Scientist: The target is a bacterial phosphotyrosine protein phosphatase I domain-containing protein: MNLMLNGLTNSKDTFSIQSRWFSQGGYFPPFLIFMNALFICSRNQWRSPTAETVFRRYPNVQARSAGTSPNARHTVSINDIAWADKIFVMEQKHKSRLQAQFPRALQYKEMIVLDIPDDYRYMDEELIEILKESVEPYLSR

The starting binder is a nanobody, numbered sequentially along its chain: QVQLVESGGGLVQVGGSLRLSCVVSGSDFSLDDVGWYRQAPGKRREMVADIDPTGFKTYAGSVKGRFTISRDNAKKTSYLQMNNVKPEDTGVYYCRLEEGISYWGQGTQVTVSS

The two are predicted to dock like this:
């Protein structure tokens, strides 16, 4: 293990670390890019928590969810916006609300409108399928 | 049970005005997003306007400057004021209440004639 006590790296230690990664039936590829995905709906009750639960299981994705309403389970904050690499909103009105509230924080953020209607409860199987189809293309790039 | 009843639809001349109302029962109303959507024959239902519990209003680009959404929480009612209507505003107008999941009214027909 490479828990550094004082920077004592030599070729033997470096080789051992690389061998352990390969022998575990895989490797930690240097091209594995973590993405911070923020999912937004109005109340943060059904659609966006489903997205959070689904995508946090992806090995290269960290997921959060929030709502635009002050009555949401977790109302979106500037810290959430700053944390996100990509922001997925369920409807156009959510994009408009975020842009009005956080114009400077969103200036260079990619925001994707999924157009997923508020017809689903938490972890509905049809919602999960729609989310995977709509979101996965953005997670690889 | 949540119920939404739209009213105020009808025939209106191009350039005229019409006011739609949506009365909600069976819900607190004041905590929920309220929206107006429309559907023309052969087209998808589209958002026209939305107003959240804080009064923040969102409009489709095609109606900005012509339509105004409002809400009266005491009467559990949302209004859509339609001014300077155009033929493309013709369709069935639906009220939407977003109370965790969406509830919809049965719709009211608006027909814009020349």
């Amino acid at each position: 293990m490479n828990l550094m006590l004082n920077g004592l790296t030599n070729s033997k230690d470096t080789f051992s670390i690389q061998s352990r990664w390969f022998s575990q039936g895989g490797y930690f590829p240097p091209f594995l890019i973590f993405m911070n995905a923020l999912f937004i709906c109005s109340r943060n009750q059904w659609r966006s928590p489903t997205a959070e639960t689904v995508f946090r299981r992806y090995p290269n994705v960290q997921a959060r969810s929030a709502g635009t309403s002050p009555n949401a389970r977790h109302t979106v904050s500037i810290n959430d916006i700053a944390w996100a690499d990509k922001i997925f909103v369920m409807e156009q009105k959510h994009k408009s609300r975020l842009q009005a509230q956080f114009p400077r924080a969103l200036q260079y953020k990619e925001m994707i409108v999924l157009d997923i209607p508020d017809d689903y409860r938490y972890m509905d199987e049809e919602l999960i399928e729609i989310l995977k189809e709509s979101v996965e293309p953005y997670l690889s790039r | 049970q949540v119920q939404l009843v739209e009213s105020g639809g009808g025939l209106v001349q191009v350039g005229g005005s019409l006011r739609l109302s949506c009365v909600v029962s069976g819900s607190d109303f004041s905590l929920d997003d309220v929206g107006w959507y429309r559907q023309a024959p052969g087209k998808r239902r589209e958002m026209v306007a939305d107003i959240d519990p804080t009064g923040f209003k969102t409009y489709a680009g095609s109606v900005k400057g012509r339509f105004t959404i409002s809400r009266d929480n005491a009467k559990k009612t949302s209004y859509l004021q339609m001014n300077n209507v155009k033929p493309e505003d013709t369709g069935v107008y639906y009220c939407r209440l977003e109370e965790g999941i969406s509830y919809w009214g049965q719709g009211t027909q608006v027909t814009v004639s020349s």

Every structure and binding verdict here is predicted from a modelled interface, not measured.

In the first trial, what comes of changing binder Thr58 to Gln and Arg96 to Asn?

Colleague: Predicted affinity decreases sharply, and the nanobody has no reliable placement. Thr58 rests against target Lys93, while Arg96 forms a salt bridge with target Glu91 despite positive charges nearby. Losing that bridge may matter, but the changes are not separated. The starting design remains the reference.

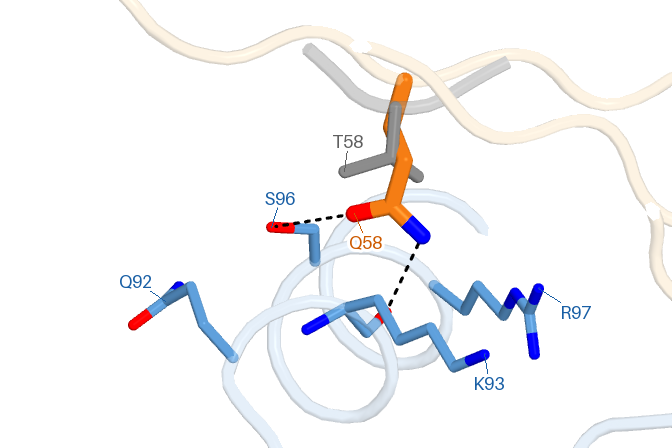
Thr58 to Gln, with the old side chain gray, the new one orange, and target residues including Lys93 and Arg97 blue. Here and below, any dashes link polar atoms that lie close in one sampled model; the text goes by what most predictions agree on, which may be fewer bonds.

Scientist: What about Leu31 to Val, Asp50 to Asn and Asp52 to Gly?

Colleague: That design is far less likely to bind, by the model, and its position is uncertain. In the reference, Asp50 pairs with target Lys93 and Arg97, Asp52 grazes that arginine, and the Leu31 backbone hydrogen-bonds to target Asn71. Removing acids beside this basic patch plausibly costs attraction.

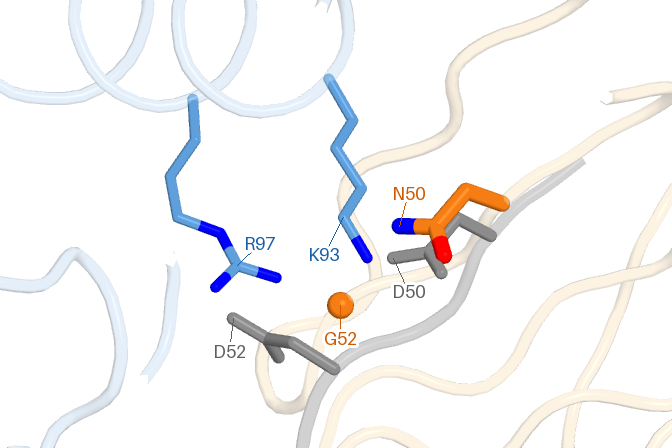
Asp50 to Asn and Asp52 to Gly beside target Lys93 and Arg97.

Scientist: And Leu31 to Lys with Ile101 to Leu?

Colleague: The modelled interface improves, making this the reference. Ile101 only skims the target, whereas leucine, branching farther from the backbone, settles against target Trp46, Asp119, Tyr120 and Arg121. Lys31 keeps the backbone hydrogen bond to target Asn71, lies against that residue, and adds a backbone bond to target Arg43. Either change could supply the gain.

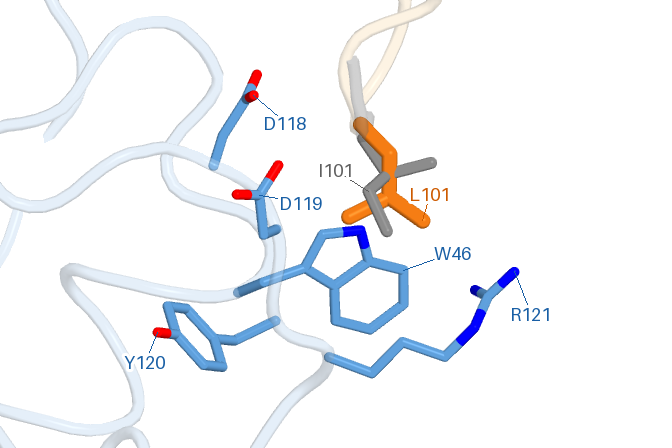
Ile101 to Leu among target Trp46 and Asp118 through Arg121.

Scientist: How do Asp50 to Leu, Asp52 to Ala and Thr58 to Lys fare?

Colleague: They underperform badly in silico, with no dependable pose. Both aspartates form salt bridges to the target's Lys93 and Arg97 patch in the reference. This trial removes them and puts a positive charge where Thr58 meets target Lys93, probably trading attraction for repulsion.

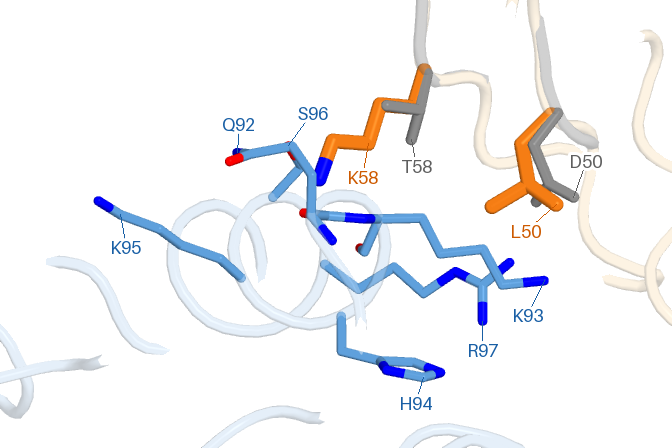
Thr58 to Lys and Asp50 to Leu, overlaid on the reference pose near target Gln92 through Arg97.

Scientist: Suppose the changes are Phe56 to Val, Glu99 to Arg and Ser102 to Arg.

Colleague: Predicted affinity falls steeply, and no clear complex emerges. Phe56 covers target Ser96, Arg97 and Ala100, Ser102 hydrogen-bonds to target Asp118, and Glu99 brushes target Arg43. Valine offers less surface, and the arginines add bulk and positive charge, so several causes are possible.

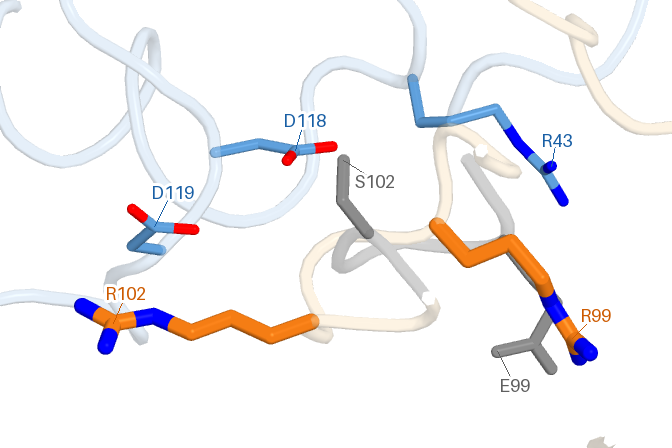
Ser102 to Arg and Glu99 to Arg, overlaid on the reference pose near target Arg43, Asp118 and Asp119.

Scientist: What happens with Arg96 to Gln and Gly100 to Met?

Colleague: Binding becomes much less likely, by the model, which cannot place the variant with confidence. Neutral glutamine cannot reproduce Arg96's salt bridges to target Glu91 and Asp118. Methionine may also crowd a spot where glycine lightly meets target Arg43, Trp46 and Asp118.

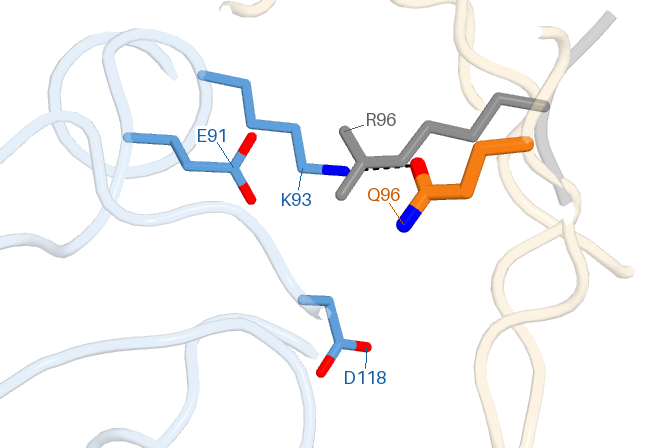
Arg96 to Gln with target Glu91, Lys93 and Asp118.

Scientist: How about Asp32 to Asn, Leu101 to Ile and Ser102 to Asn?

Colleague: The modelled interface deteriorates severely. Asp32's salt bridge to target Arg43 becomes a hydrogen bond, and isoleucine loses leucine's close fit around target Trp46 and Tyr120. Asn102 hydrogen-bonds to target Asp118 and Asp119, and binder Gly100 gains a backbone bond to target Trp46, but these apparently do not compensate.

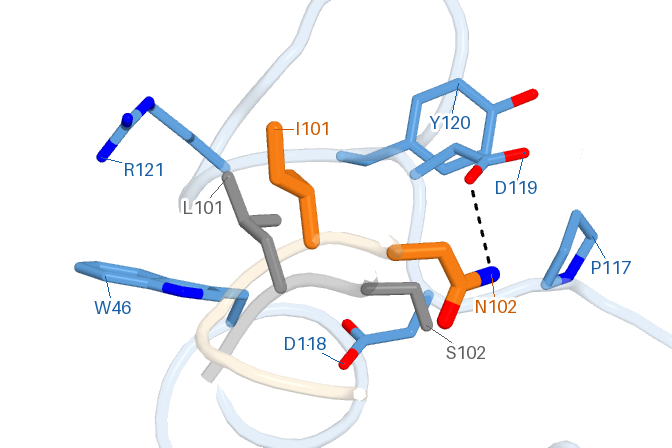
Leu101 to Ile and Ser102 to Asn near target Trp46 and Pro117 through Arg121.

Scientist: What do Asp32 to Ser and Pro53 to Met do?

Colleague: Predicted affinity is essentially unchanged, so the reference stays. Methionine lies against target Pro70 and Asn71, where proline makes little contact. Serine, however, gives up the bridge to target Arg43, while binder Lys31 loses target Asn71 and binder Asp33 loses its bridge to target Lys93. Gains and losses seem to cancel.

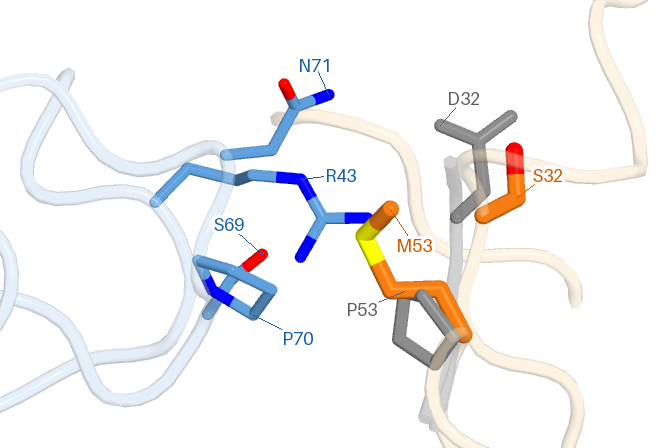
Pro53 to Met and Asp32 to Ser with target Arg43, Ser69, Pro70 and Asn71.

Scientist: And Glu98 to Asp with Gly100 to Arg?

Colleague: This pair outperforms in silico and is carried forward. The shorter acid keeps its links to target Ser42 and Lys93, bridges to target Arg97 instead of Arg47, and escapes the like charge of target Glu91, which may help. Binder Tyr37 gains a hydrogen bond to target Lys93, and binder Asp33 switches its hydrogen bond from target Ser42 to Ser69. Arg100 sits near positive target Arg43, so its contacts suggest no benefit.

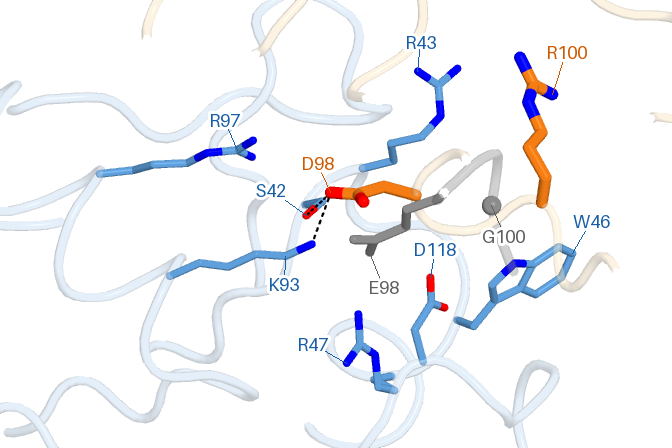
Glu98 to Asp and Gly100 to Arg among target residues including Ser42, Arg43, Lys93 and Arg97.

Scientist: What follows from Lys31 to Tyr, Phe56 to Leu and Leu101 to Phe?

Colleague: A large decrease in predicted affinity, without a trustworthy pose. The changes affect Lys31 at target Arg43 and Asn71, Phe56 at target Arg97 and Ala100, and Leu101 beside target Trp46. Leucine and phenylalanine are both hydrophobic, but their shapes may not be interchangeable here.

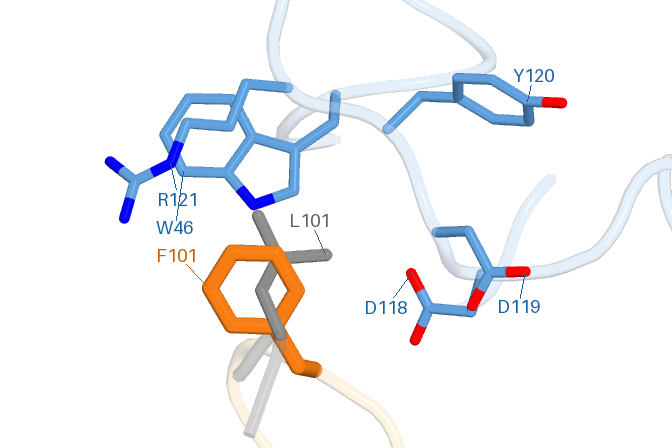
Leu101 to Phe with target Trp46 and Asp118 through Arg121.

Scientist: How does Lys57 to Glu with Thr58 to Val compare?

Colleague: It underperforms the reference in silico. Position 57 makes no lasting contact either way, while residue 58 moves from target Lys93 to Ser96 and Arg97. Binder Tyr37 loses its bond to target Lys93, and binder Asp52 replaces Asp33 and Asp50 in bridging to target Arg97. A looser hold on that lysine may explain the decline.

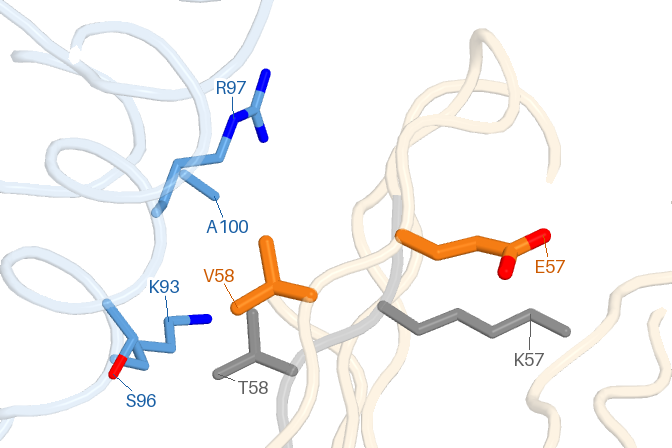
Thr58 to Val and Lys57 to Glu with target Lys93, Ser96, Arg97 and Ala100.

Scientist: What about Asp50 to Asn and Asp98 to Thr?

Colleague: The model rates this far less likely to bind and finds no settled arrangement. Both aspartates bridge to target Arg97, and Asp98 also engages target Lys93 and Ser42. The replacements can hydrogen-bond but are neutral, suggesting that polarity alone is insufficient.

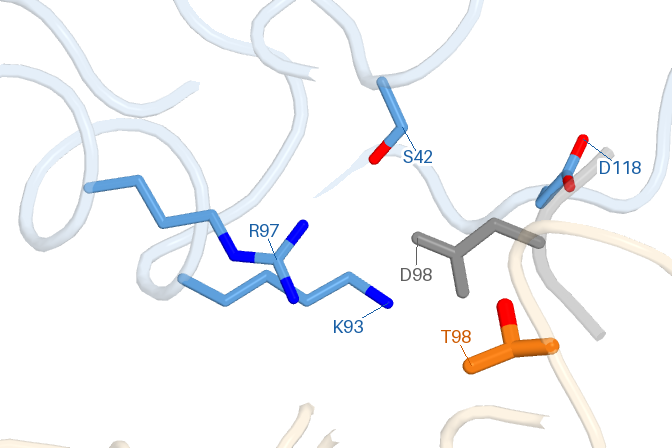
Asp98 to Thr beside target Ser42, Lys93, Arg97 and Asp118.

Scientist: Consider Asp33 to Phe, Asp98 to Glu and Leu101 to Phe.

Colleague: The modelled interface deteriorates greatly, and the pose shifts. Phe33 still touches target Ser69 and Arg97, but without aspartate's hydrogen bond and salt bridge. Phe101 keeps target Trp46 yet loses Tyr120 and Arg121. Glu98 retains the main polar contacts, making the phenylalanines the likelier causes.

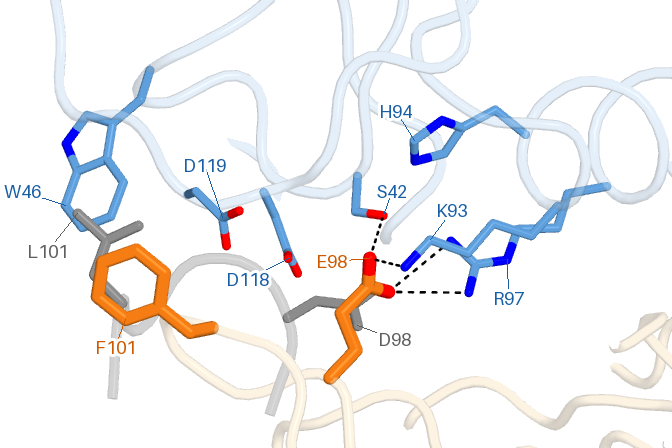
Asp98 to Glu and Leu101 to Phe with target residues including Ser42, Trp46, Lys93 and Arg97.

Scientist: And Thr54 to His, Phe56 to Trp and Leu97 to Ile?

Colleague: Predicted affinity drops heavily, leaving the new contacts uncertain. Thr54 rests on target Pro70 and Phe56 on target Arg97 and Ala100, so larger side chains may not fit. Leu97 hardly reaches target Asp118, though replacing it could alter the binder's loop.

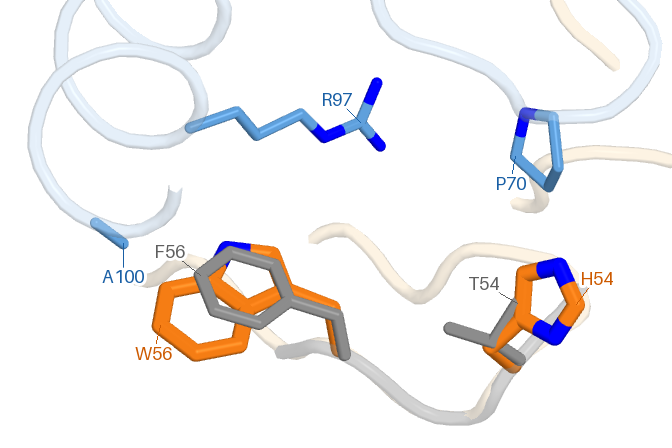
Phe56 to Trp and Thr54 to His near target Pro70, Arg97 and Ala100.

Scientist: Where do Lys31 to Glu, Asp50 to Gln and Leu101 to Phe lead?

Colleague: To a design that strongly underperforms in silico and lacks a credible pose. Glutamine cannot keep Asp50's salt bridge to target Arg97, and phenylalanine may again disturb the fit beside target Trp46. Lys31 hydrogen-bonds through its backbone, so its charge reversal is harder to interpret.

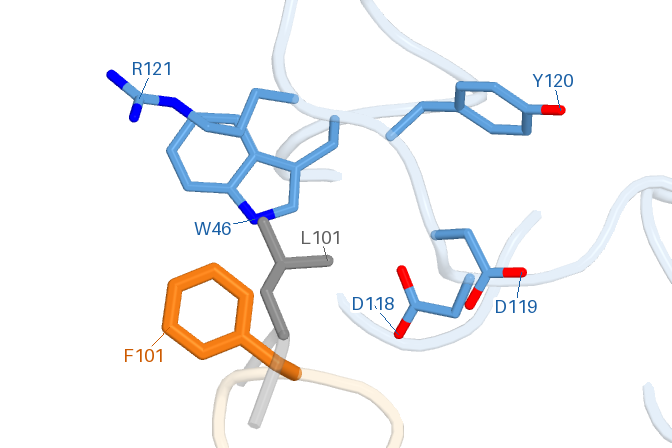
Leu101 to Phe beside target Trp46, Asp118, Asp119, Tyr120 and Arg121.

Scientist: What is the effect of Leu97 to Tyr and Glu99 to Asn?

Colleague: Binding is far less likely, by the model, and the geometry is unresolved. In the current reference, Glu99 nestles into the target loop from Cys41 to Trp46, hydrogen-bonding to its backbone and bridging to target Arg47. That site seems suited to an anion, which shorter, neutral asparagine cannot supply. Tyrosine's bulk at the peripheral position 97 may contribute too.

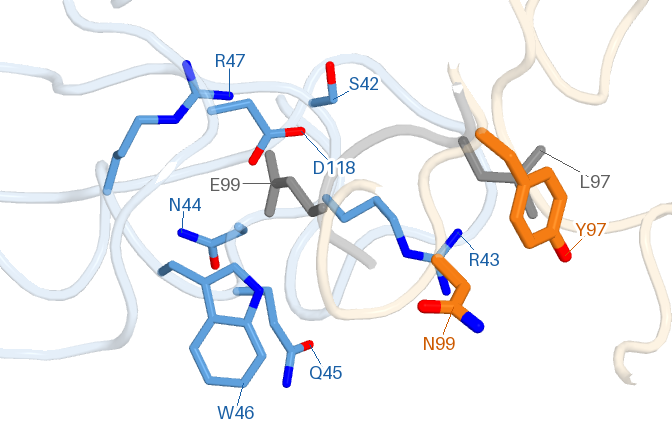
Glu99 to Asn and Leu97 to Tyr, overlaid on the reference pose with target Ser42 through Arg47 and Asp118.

Scientist: How about Gly55 to Asp, Lys57 to Glu and Ser102 to Asn?

Colleague: Predicted affinity increases, and this becomes the reference. None of these positions holds a stable contact before or after, so direct contacts do not explain it. Binder Asp52 gains target Pro70 and takes over the bridge to target Arg97 from binder Asp33, Asp50 and Asp98. Extra negative charge might favor the basic patch from a distance, although Glu57 and Asn102 each also appear in an underperforming trial.

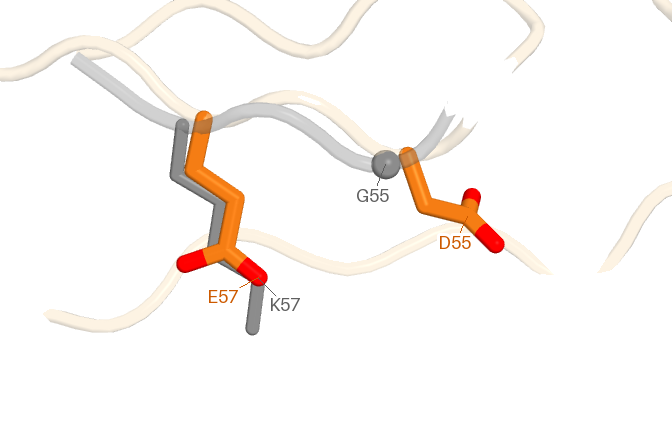
Gly55 to Asp and Lys57 to Glu, with no target residue close enough to draw.

Scientist: What comes of Asp50 to Ala, Pro53 to Gly and Arg96 to Tyr?

Colleague: The modelled interface deteriorates drastically, with no convincing placement, so the reference stays. There, Asp50 bridges to target Lys93 and Pro53 leans on target Pro70, while Arg96 hydrogen-bonds to the backbone of target Asp118 and pairs with target Asp119. Alanine and tyrosine lack the charges for those bridges, and glycine may loosen the loop, so any of these changes could contribute.

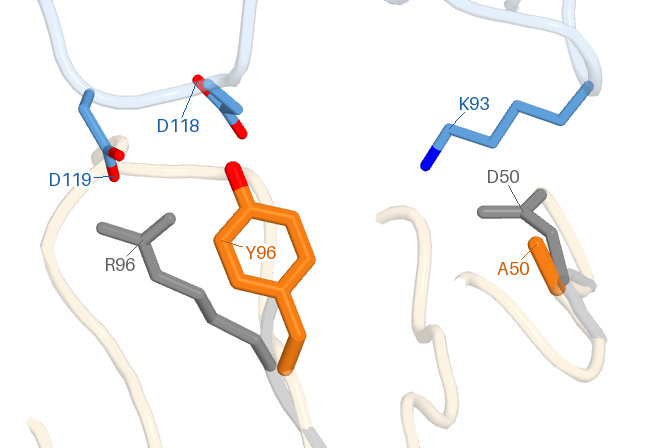
Arg96 to Tyr and Asp50 to Ala, overlaid on the reference pose near target Lys93, Asp118 and Asp119.

Scientist: Which design comes out best overall?

Colleague: The current reference, which far outperforms the start in silico. It carries Leu31 to Lys, Gly55 to Asp, Lys57 to Glu, Glu98 to Asp, Gly100 to Arg, Ile101 to Leu and Ser102 to Asn: QVQLVESGGGLVQVGGSLRLSCVVSGSDFSKDDVGWYRQAPGKRREMVADIDPTDFETYAGSVKGRFTISRDNAKKTSYLQMNNVKPEDTGVYYCRLDERLNYWGQGTQVTVSS

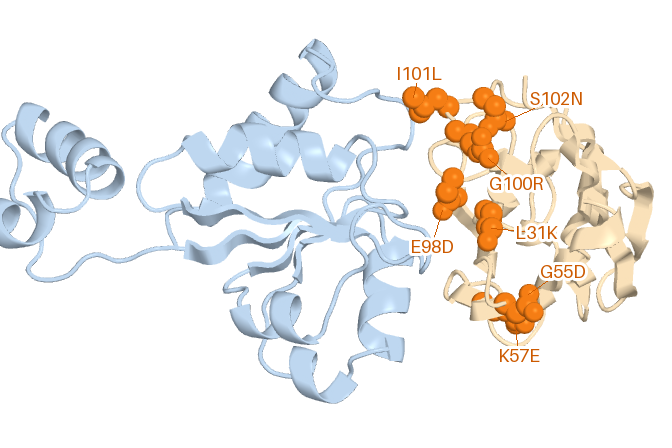
The final complex, with the target pale blue, the binder pale orange and side chains that differ from the start as orange spheres.

Scientist: So what does this target want from a binder?

Colleague: The predictions favor acids facing its basic sites: binder Asp50 and Asp98 at target Lys93, Asp52 at target Arg97, Asp33 at target Arg43, and Glu99 in the loop beside target Arg47. Binder Arg96 supplies the opposite charge at target Asp118 and Asp119.

They also favor closely fitted shapes: Leu101 against target Trp46 and Tyr120, Phe56 against target Arg97 and Ala100, Thr54 on target Pro70, and Thr58 with Tyr37 around target Lys93. The Lys31 backbone holds target Arg43 and Asn71.

Designs that neutralize binder positions 50, 96, 98 or 99, resize Phe56, or replace Leu101 with isoleucine or phenylalanine all fare poorly in the model. Every trial combines changes, so these preferences are inferences from patterns, not isolated effects.